The starting design is an 83-residue minibinder set against an antitoxin Xre-like helix-turn-helix domain-containing protein from Pseudomonas. Every structure and outcome here is computed, and none comes from an assay.

Target: MATLATVRPARDLSKEQGVTGLRAALNILDKWQASSEQACRILRISRSTYTRARQRDPAWSVGLDTDQLQRISMVLNIHAALRLLFDNPDNVYGFPAMANHNAFFNGRAPLEIMAQGDMISLYETYRRIDALRGAQW

Starting design: QIFIDPFVLVLLLTDDEEIRNLLADLVVKFFRSSSSSSSSSTRRFRIQGYNIKVVVDDDGDVEQEARDDDGDRVFRKRFFRRR

This is the structural model for those sequences.
């Protein structure tokens, strides 16, 4: 008989860890030069949450739902993929804001597609960037 | 599904000091919440084709090592907590 939760990896995060993830994602979005409006659409957070998270008050916290946590994770995953793809930080942080003529992006910047606000646009952007690593390899 | 994985991966790969500090603190707290406090711990992750070993020692210092499927070390990083 399989033992229940006691052997499951402790990979789930607390609310405090979720807020830390939110702040990391917002830092990444800032380095991509996302506007506050774009960042809020990408993460599905309110303007109030955006402002409070950026104030870095250690006593502040917020509950994030599963969809918001997945969006935060996707922003982190895209950053990691870009770090693996490019040596130069100017390319790592510049790529999302640059118009891209790959068929999926079709002349739009990846950041514009991410900011459409739906999870599929965000996920497909991740997949296409991650695929560039495979093509180079 | 596994939320900690992106944090472990970004901690290994990011060049941004603020992101590193945030994620190192998060990883230390995560390790210590599932084991006795003040003890060293090691955990292994499989993320995006890398096998990543993370060690958090008693002082809260973090060491990460990533190996590919052939066992070759492709990344190594050590992060010391403030003070």
């Amino acid at each position: 008989m399989a033992t229940l939760a006691t052997v499951r990896p402790a990979r789930d995060l607390s609310k405090e860890q979720g807020v830390t993830g939110l702040r990391a994602a917002l830092n990444i979005l800032d380095k991509w030069q996302a506007s506050s409006e774009q960042a809020c659409r990408i993460l599905r957070i309110s303007r109030s949450t955006y402002t409070r998270a950026r104030q870095r008050d250690p006593a502040w916290s917020v509950g994030l739902d599963t969809d918001q946590l997945q969006r935060i994770s996707m922003v982190l995953n895209i950053h990691a993929a870009l770090r693996l793809l490019f040596d130069n930080p100017d390319n790592v942080y510049g790529f999302p804001a640059m118009a891209n003529h790959n068929a999926f992006f079709n002349g739009r910047a990846p950041l514009e597609i991410m900011a459409q606000g739906d999870m599929i646009s965000l996920y497909e952007t991740y997949r296409r960037i991650d695929a560039l690593r495979g093509a180079q390899w | 599904q596994i939320f900690i994985d992106p944090f472990v991966l970004v901690l290994l790969l990011t060049d941004d000091e603020e992101i590193r500090n945030l994620l190192a603190d998060l990883v230390v707290k995560f390790f210590r919440s599932s084991s006795s406090s003040s003890s060293s711990s090691t955990r292994r992750f499989r993320i995006q084709g890398y096998n990543i070993k993370v060690v958090v020692d008693d002082d809260g210092d973090v060491e990460q090592e990533a190996r590919d499927d052939d066992g070759d070390r492709v990344f190594r990083k050590r992060f010391f907590r403030r003070r």

The binder's first helix lies along the target's L76 and A80, and its second runs past T20, A24 and N27. The loop between them reaches the target's K31, R83 and Y93. Each mutant is built on the best design so far, the incumbent, and compared with it.

## Positions 7 and 48

We begin with F to V at position 7 and Q to F at position 48. F7 rests against the target's L13, G21 and L76, while Q48 hydrogen-bonds to its Y126. Together the replacements are predicted to be harmless, and the incumbent stays. V7 only grazes L76, and F48 leans on Y126, so a loss and a gain may cancel.

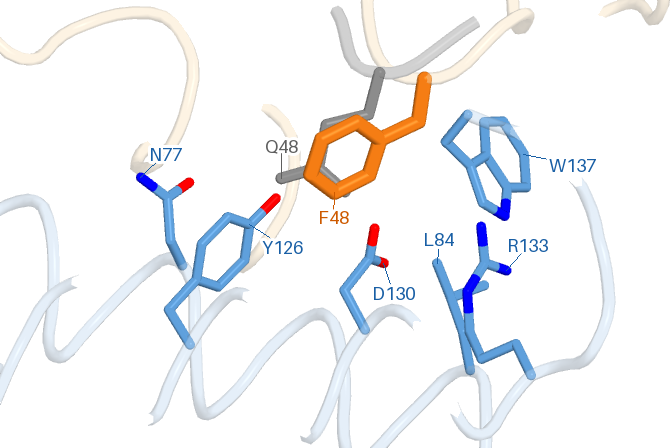
Q to F at position 48 near Y126, with the old side chain gray, the new one orange and target residues blue. Only one of the repeated predictions is pictured each time, with dashes for its possible hydrogen bonds; the description keeps to bonds found in a majority of the models.

## Positions 26 and 30

Next come L to M at position 26 and F to D at position 30. L26 meets the target's Q17 and T20, and F30 covers its A10, R11 and L13. This mutant comes out far behind in the prediction, with no reliable placement. Putting a charge where a ring lay may be costly, though the methionine could contribute.

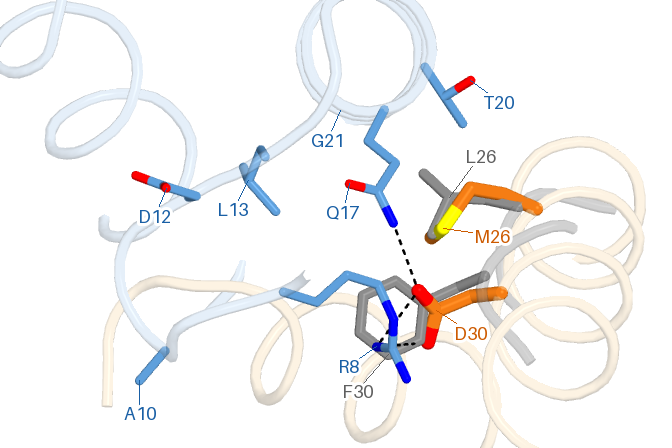
The replacements at positions 26 and 30, with the target's A10, L13, Q17 and T20.

## Position 15

Now take D to E at position 15, where aspartate touches the target's R83 and hydrogen-bonds to its Y93. The replacement is predicted to weaken binding sharply. No dependable pose emerges, and since the charge is unchanged, side-chain length probably matters.

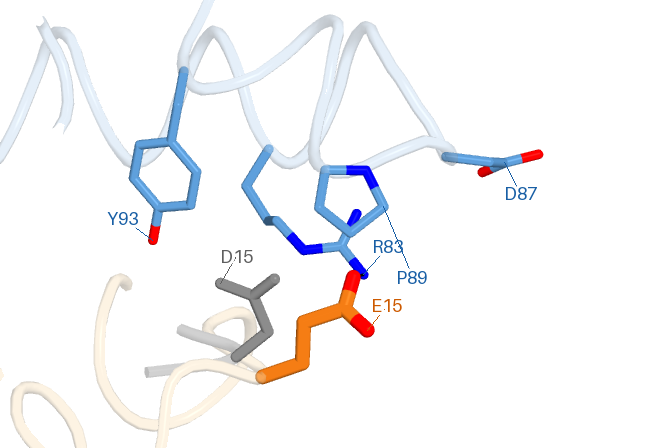
D to E at position 15, with the target's R83 and Y93.

## Positions 2 and 30

Here we have I to Y at position 2, which brushes the target's R11, and F to Y at position 30, over its A10, R11 and L13. The pair comes out ahead in the prediction and becomes the incumbent. Y2 settles against A10, while Y30 just reaches Q17. These contacts do not readily explain the gain.

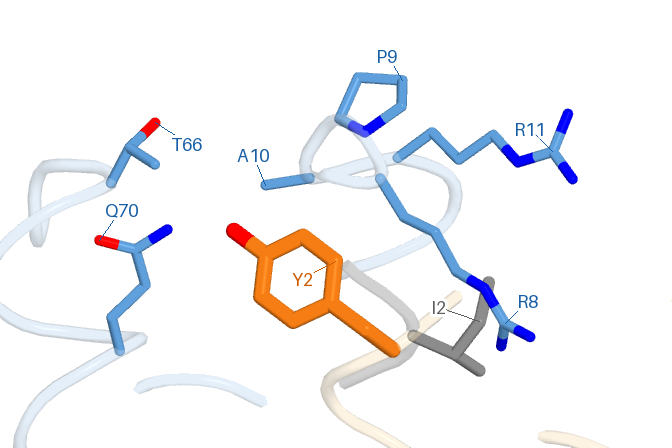
I to Y at position 2, with the target's A10 and R11.

## Positions 10 and 48

This mutant combines V to L at position 10, against the target's L76, with Q to I at position 48, the partner of its Y126. The predicted effect is very harmful, and the binder finds no convincing position. Leucine may crowd the helices, but isoleucine cannot be ruled out.

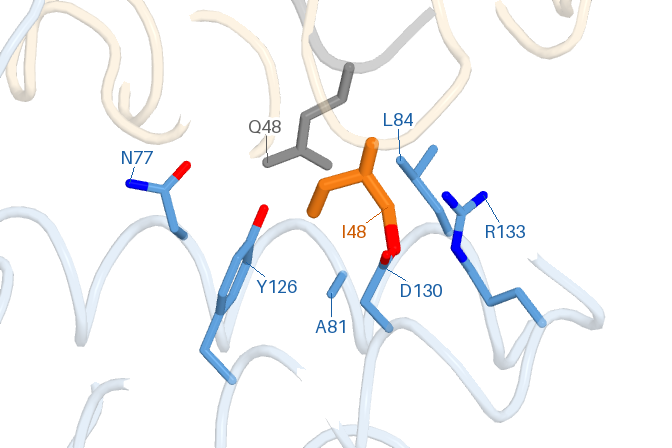
Q to I at position 48, with the target's N77 and Y126.

## Positions 7 and 22

Consider F to M at position 7 and L to I at position 22. F7 now contacts the target's G21 and L76, and L22 its T20, R23 and A24. The mutant comes out behind in the prediction. I22 keeps those neighbours and adds R56, while M7 moves to Q17. Leaving L76 altogether may be the cost.

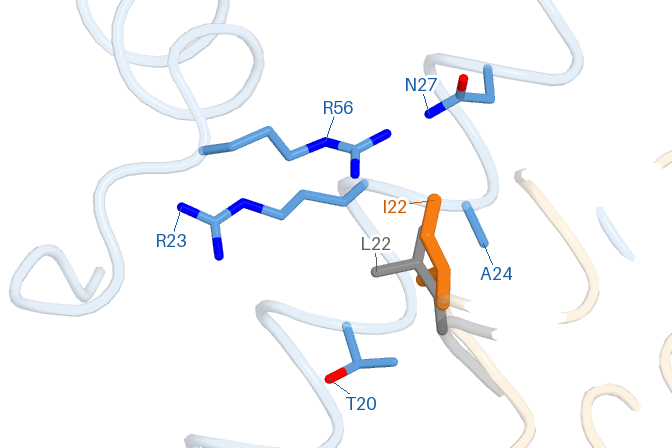
L to I at position 22, with the target's T20, R23, A24 and R56.

## Positions 3 and 13

We try F to Q at position 3 and L to D at position 13. F3 touches the target's L13 and L69. The binder's L13 lies on A80 and L84, its backbone bonded to R83. Predicted binding weakens greatly, leaving no trustworthy pose. Both replacements put polar groups against greasy surface, a plausible cause.

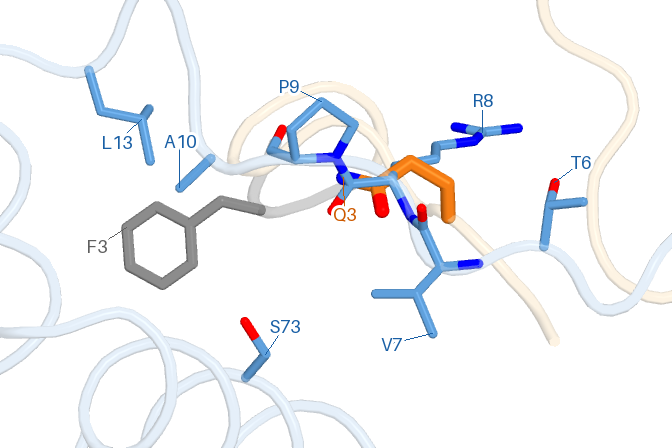
F to Q at position 3, overlaid on the earlier pose, with the target's A10 and L13.

## Positions 2 and 50

What about Y to T at position 2, beside the target's A10, and Y to M at position 50, on its L84? The prediction comes out about level, so the incumbent stands. T2 makes no lasting contact and M50 still meets L84, suggesting that neither ring is essential.

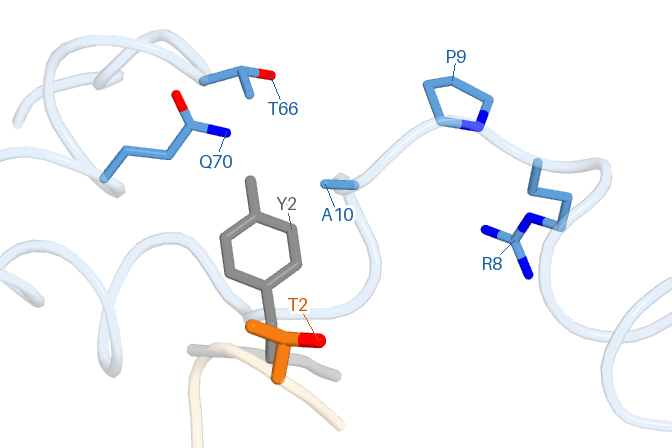
Y to T at position 2, with the target's P9 and A10.

## Positions 2 and 7

Now come Y to P at position 2 and G in place of F at position 7. The old rings touch the target's A10, and its G21 and L76, respectively. This is predicted to be severely harmful. Neither new residue holds a contact, the binder shifts, and its P6 leaves S73, L76 and N77. Glycine may both empty the interface and loosen the helix.

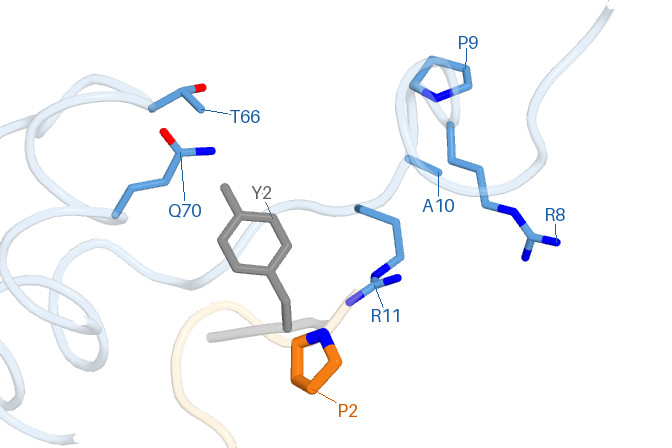
Y to P at position 2, with the target's P9, A10 and R11.

## Position 15 again

We turn to D to K at position 15, next to the target's R83 and Y93. The mutant falls far behind in the prediction and has no credible placement. Lysine may repel R83 and, like glutamate, is probably too long for the bond to Y93.

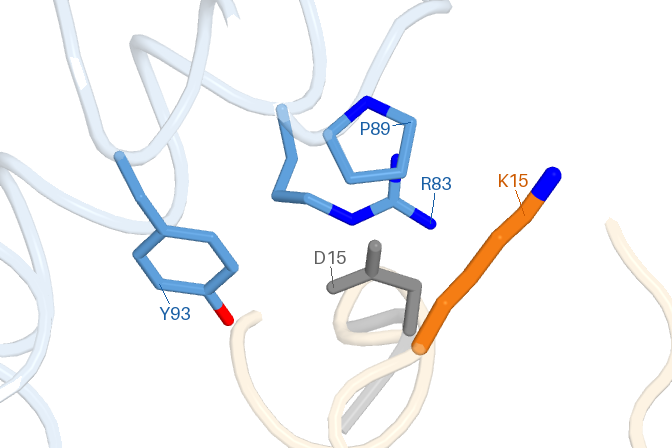
D to K at position 15, with the target's R83, P89 and Y93.

## Position 10

Next is V to A at position 10, which sits on the target's L76. This is predicted to weaken binding. Alanine still touches L76, and the binder's F7 picks up I72, but the smaller side chain presumably fills the space less well.

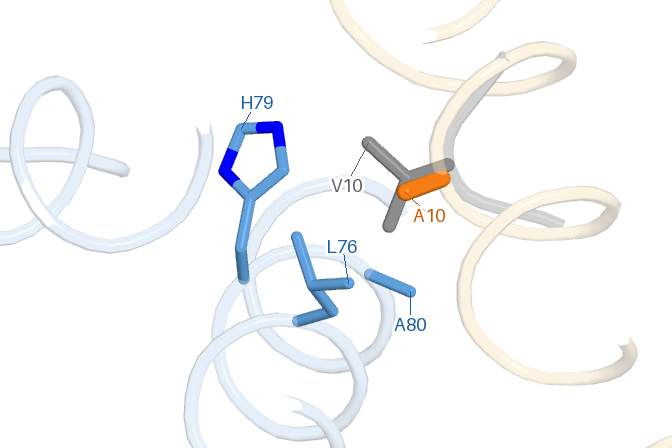
V to A at position 10, with the target's L76, H79 and A80.

## Positions 29 and 30

Take K to H at position 29 and Y to E at position 30. K29 forms a salt bridge with the target's E16, and Y30 skims its Q17. The pair is predicted to do considerable harm. H29 meets the target's L13 and E30 hydrogen-bonds to Q17, but the binder's Y2, P6 and L22 lose contacts. As with aspartate, an acid may suit position 30 poorly.

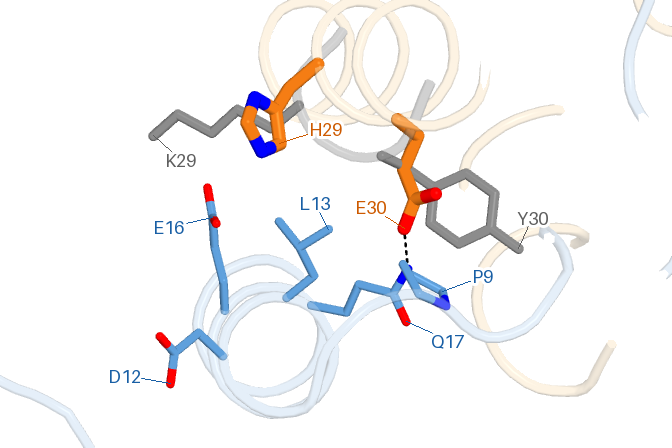
The replacements at positions 29 and 30, with the target's L13, E16 and Q17.

## Positions 6 and 15

This mutant carries P to T at position 6 and D to F at position 15. P6 nestles against the target's S73, L76 and N77, and D15 against its R83 and Y93. It comes out a long way behind in the prediction. T6 keeps only L76, while F15 spreads over R83, D87, P89 and V92. That packing apparently cannot offset the lost proline contacts and Y93 bond.

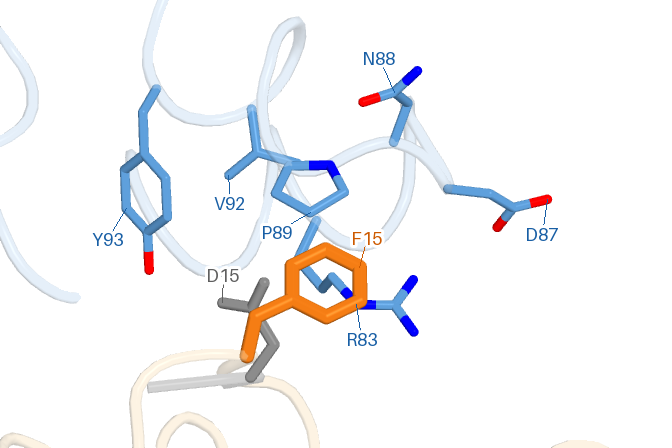
D to F at position 15, with the target's R83, D87, P89, V92 and Y93.

## Positions 7 and 10

We pair F to A at position 7 with V to A at position 10, both neighbours of the target's L76. Binding is predicted to weaken drastically. The binder shifts, its A7 loses contact, and its A10 merely brushes H79 and A80. Alanine at position 10 alone cost less, so trimming position 7 likely adds damage.

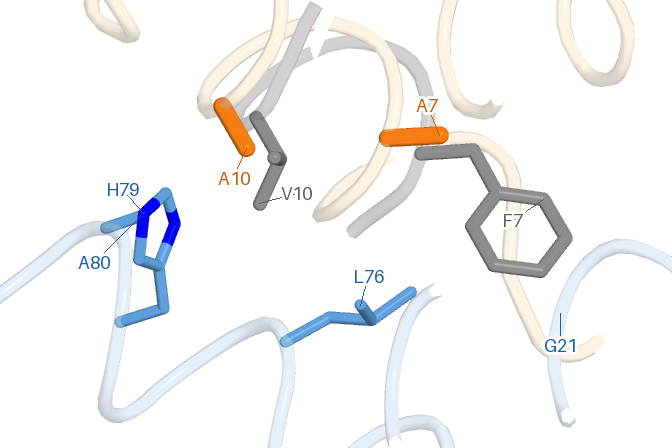
Alanine replacements at positions 7 and 10, with the target's G21, L76, H79 and A80.

## Position 29

Now K to S at position 29 removes the salt bridge to the target's E16. The replacement is predicted to strengthen binding, and this mutant takes over as incumbent. S29 lies against the target's Q17 and hydrogen-bonds to it through both side chain and backbone. These close bonds may be worth more than a flexible lysine's charge pair.

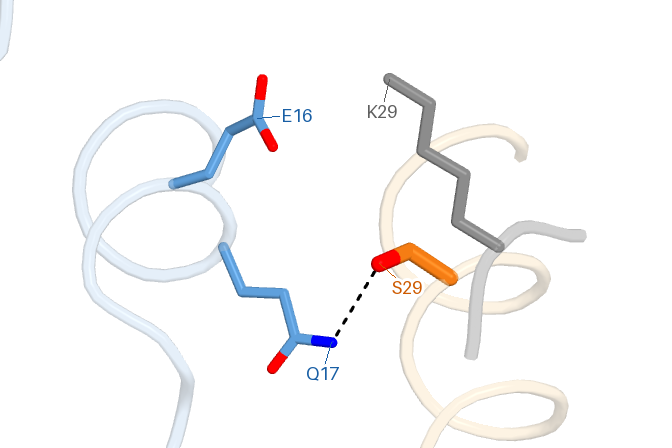
K to S at position 29, with the target's E16 and Q17.

## Positions 9 and 34

Here are L to F at position 9, on the target's A80, and S to Q at position 34, which has no steady partner. The combination is predicted to be helpful and is carried forward. F9 spans A80 and L84, while Q34 touches the target's A10 and hydrogen-bonds to its backbone. Either added reach could account for the gain.

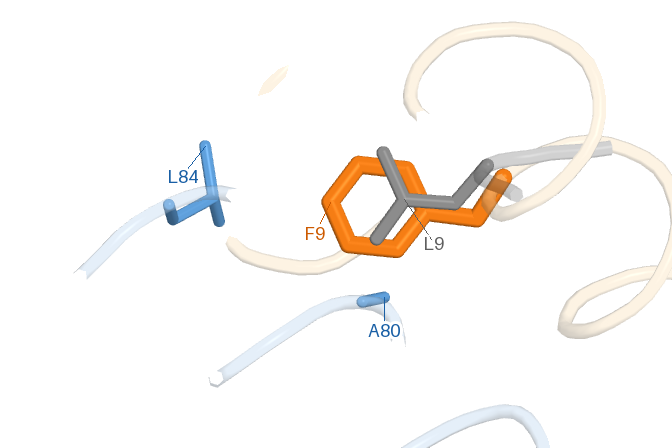
L to F at position 9, with the target's A80 and L84.

## Position 16

Consider D to L at position 16, where aspartate forms a salt bridge with the target's K31. The mutant lands far behind in the prediction, without a well-defined pose. Leucine cannot pair with lysine, so the loop probably loses an anchor.

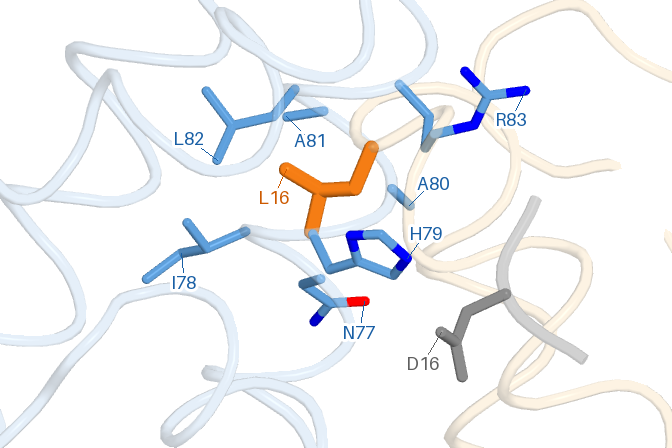
D to L at position 16, overlaid on the earlier pose, with the target's H79, A80 and R83.

## Position 10 again

We try V to T at position 10, now touching the target's L76 and H79. It is predicted to be harmless but no better, so valine stays. Threonine rests on L76 and hydrogen-bonds to its backbone. Unlike alanine, it keeps valine's branched shape, which may be what counts.

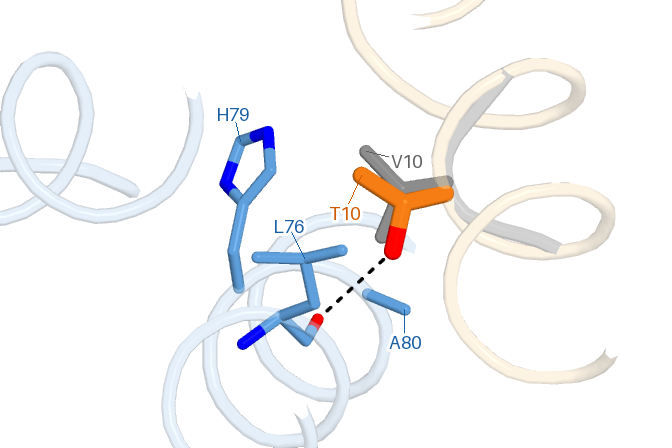
V to T at position 10, with the target's L76, H79 and A80.

## What this target wants

The best design carries Y2, F9, S29, Y30 and Q34, and comes out far ahead of the start in the prediction.

Final design: QYFIDPFVFVLLLTDDEEIRNLLADLVVSYFRSQSSSSSSSTRRFRIQGYNIKVVVDDDGDVEQEARDDDGDRVFRKRFFRRR

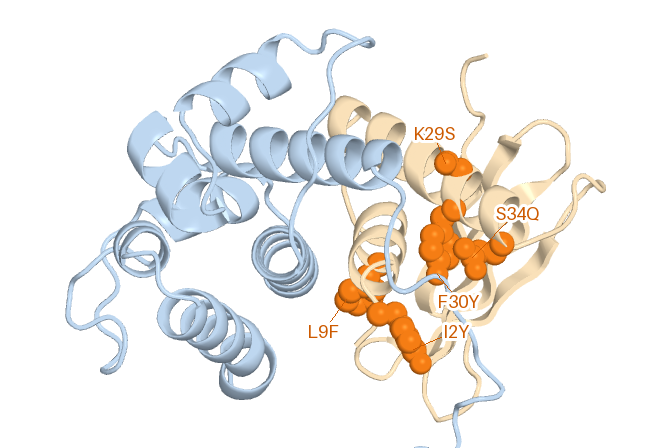
The final complex, with the target pale blue, the binder pale orange and the changed side chains as orange spheres.

The predictions favor a largely nonpolar binder face, with F3, P6, F7, F9, V10 and L13 covering the target from L69 to L84. Position 10 prefers valine's size and shape, with threonine tolerated. In the loop, they favor aspartate at position 15, beside the target's R83 and Y93, and at position 16, facing its K31.

On the second helix, the modelled interface keeps hydrophobic side chains at positions 19, 22, 23 and 26, and E18 pairs with the target's R56. Serine is favored at position 29, against Q17. Y30 and Q34 both end up bonded to the target's A10 backbone, though neither was tested alone.

The predictions argue against replacing either loop aspartate or shrinking position 10 to alanine. Less certainly, because these replacements came in pairs, they disfavor tiny residues at position 7, polar ones at positions 3 and 13, and acids at position 30.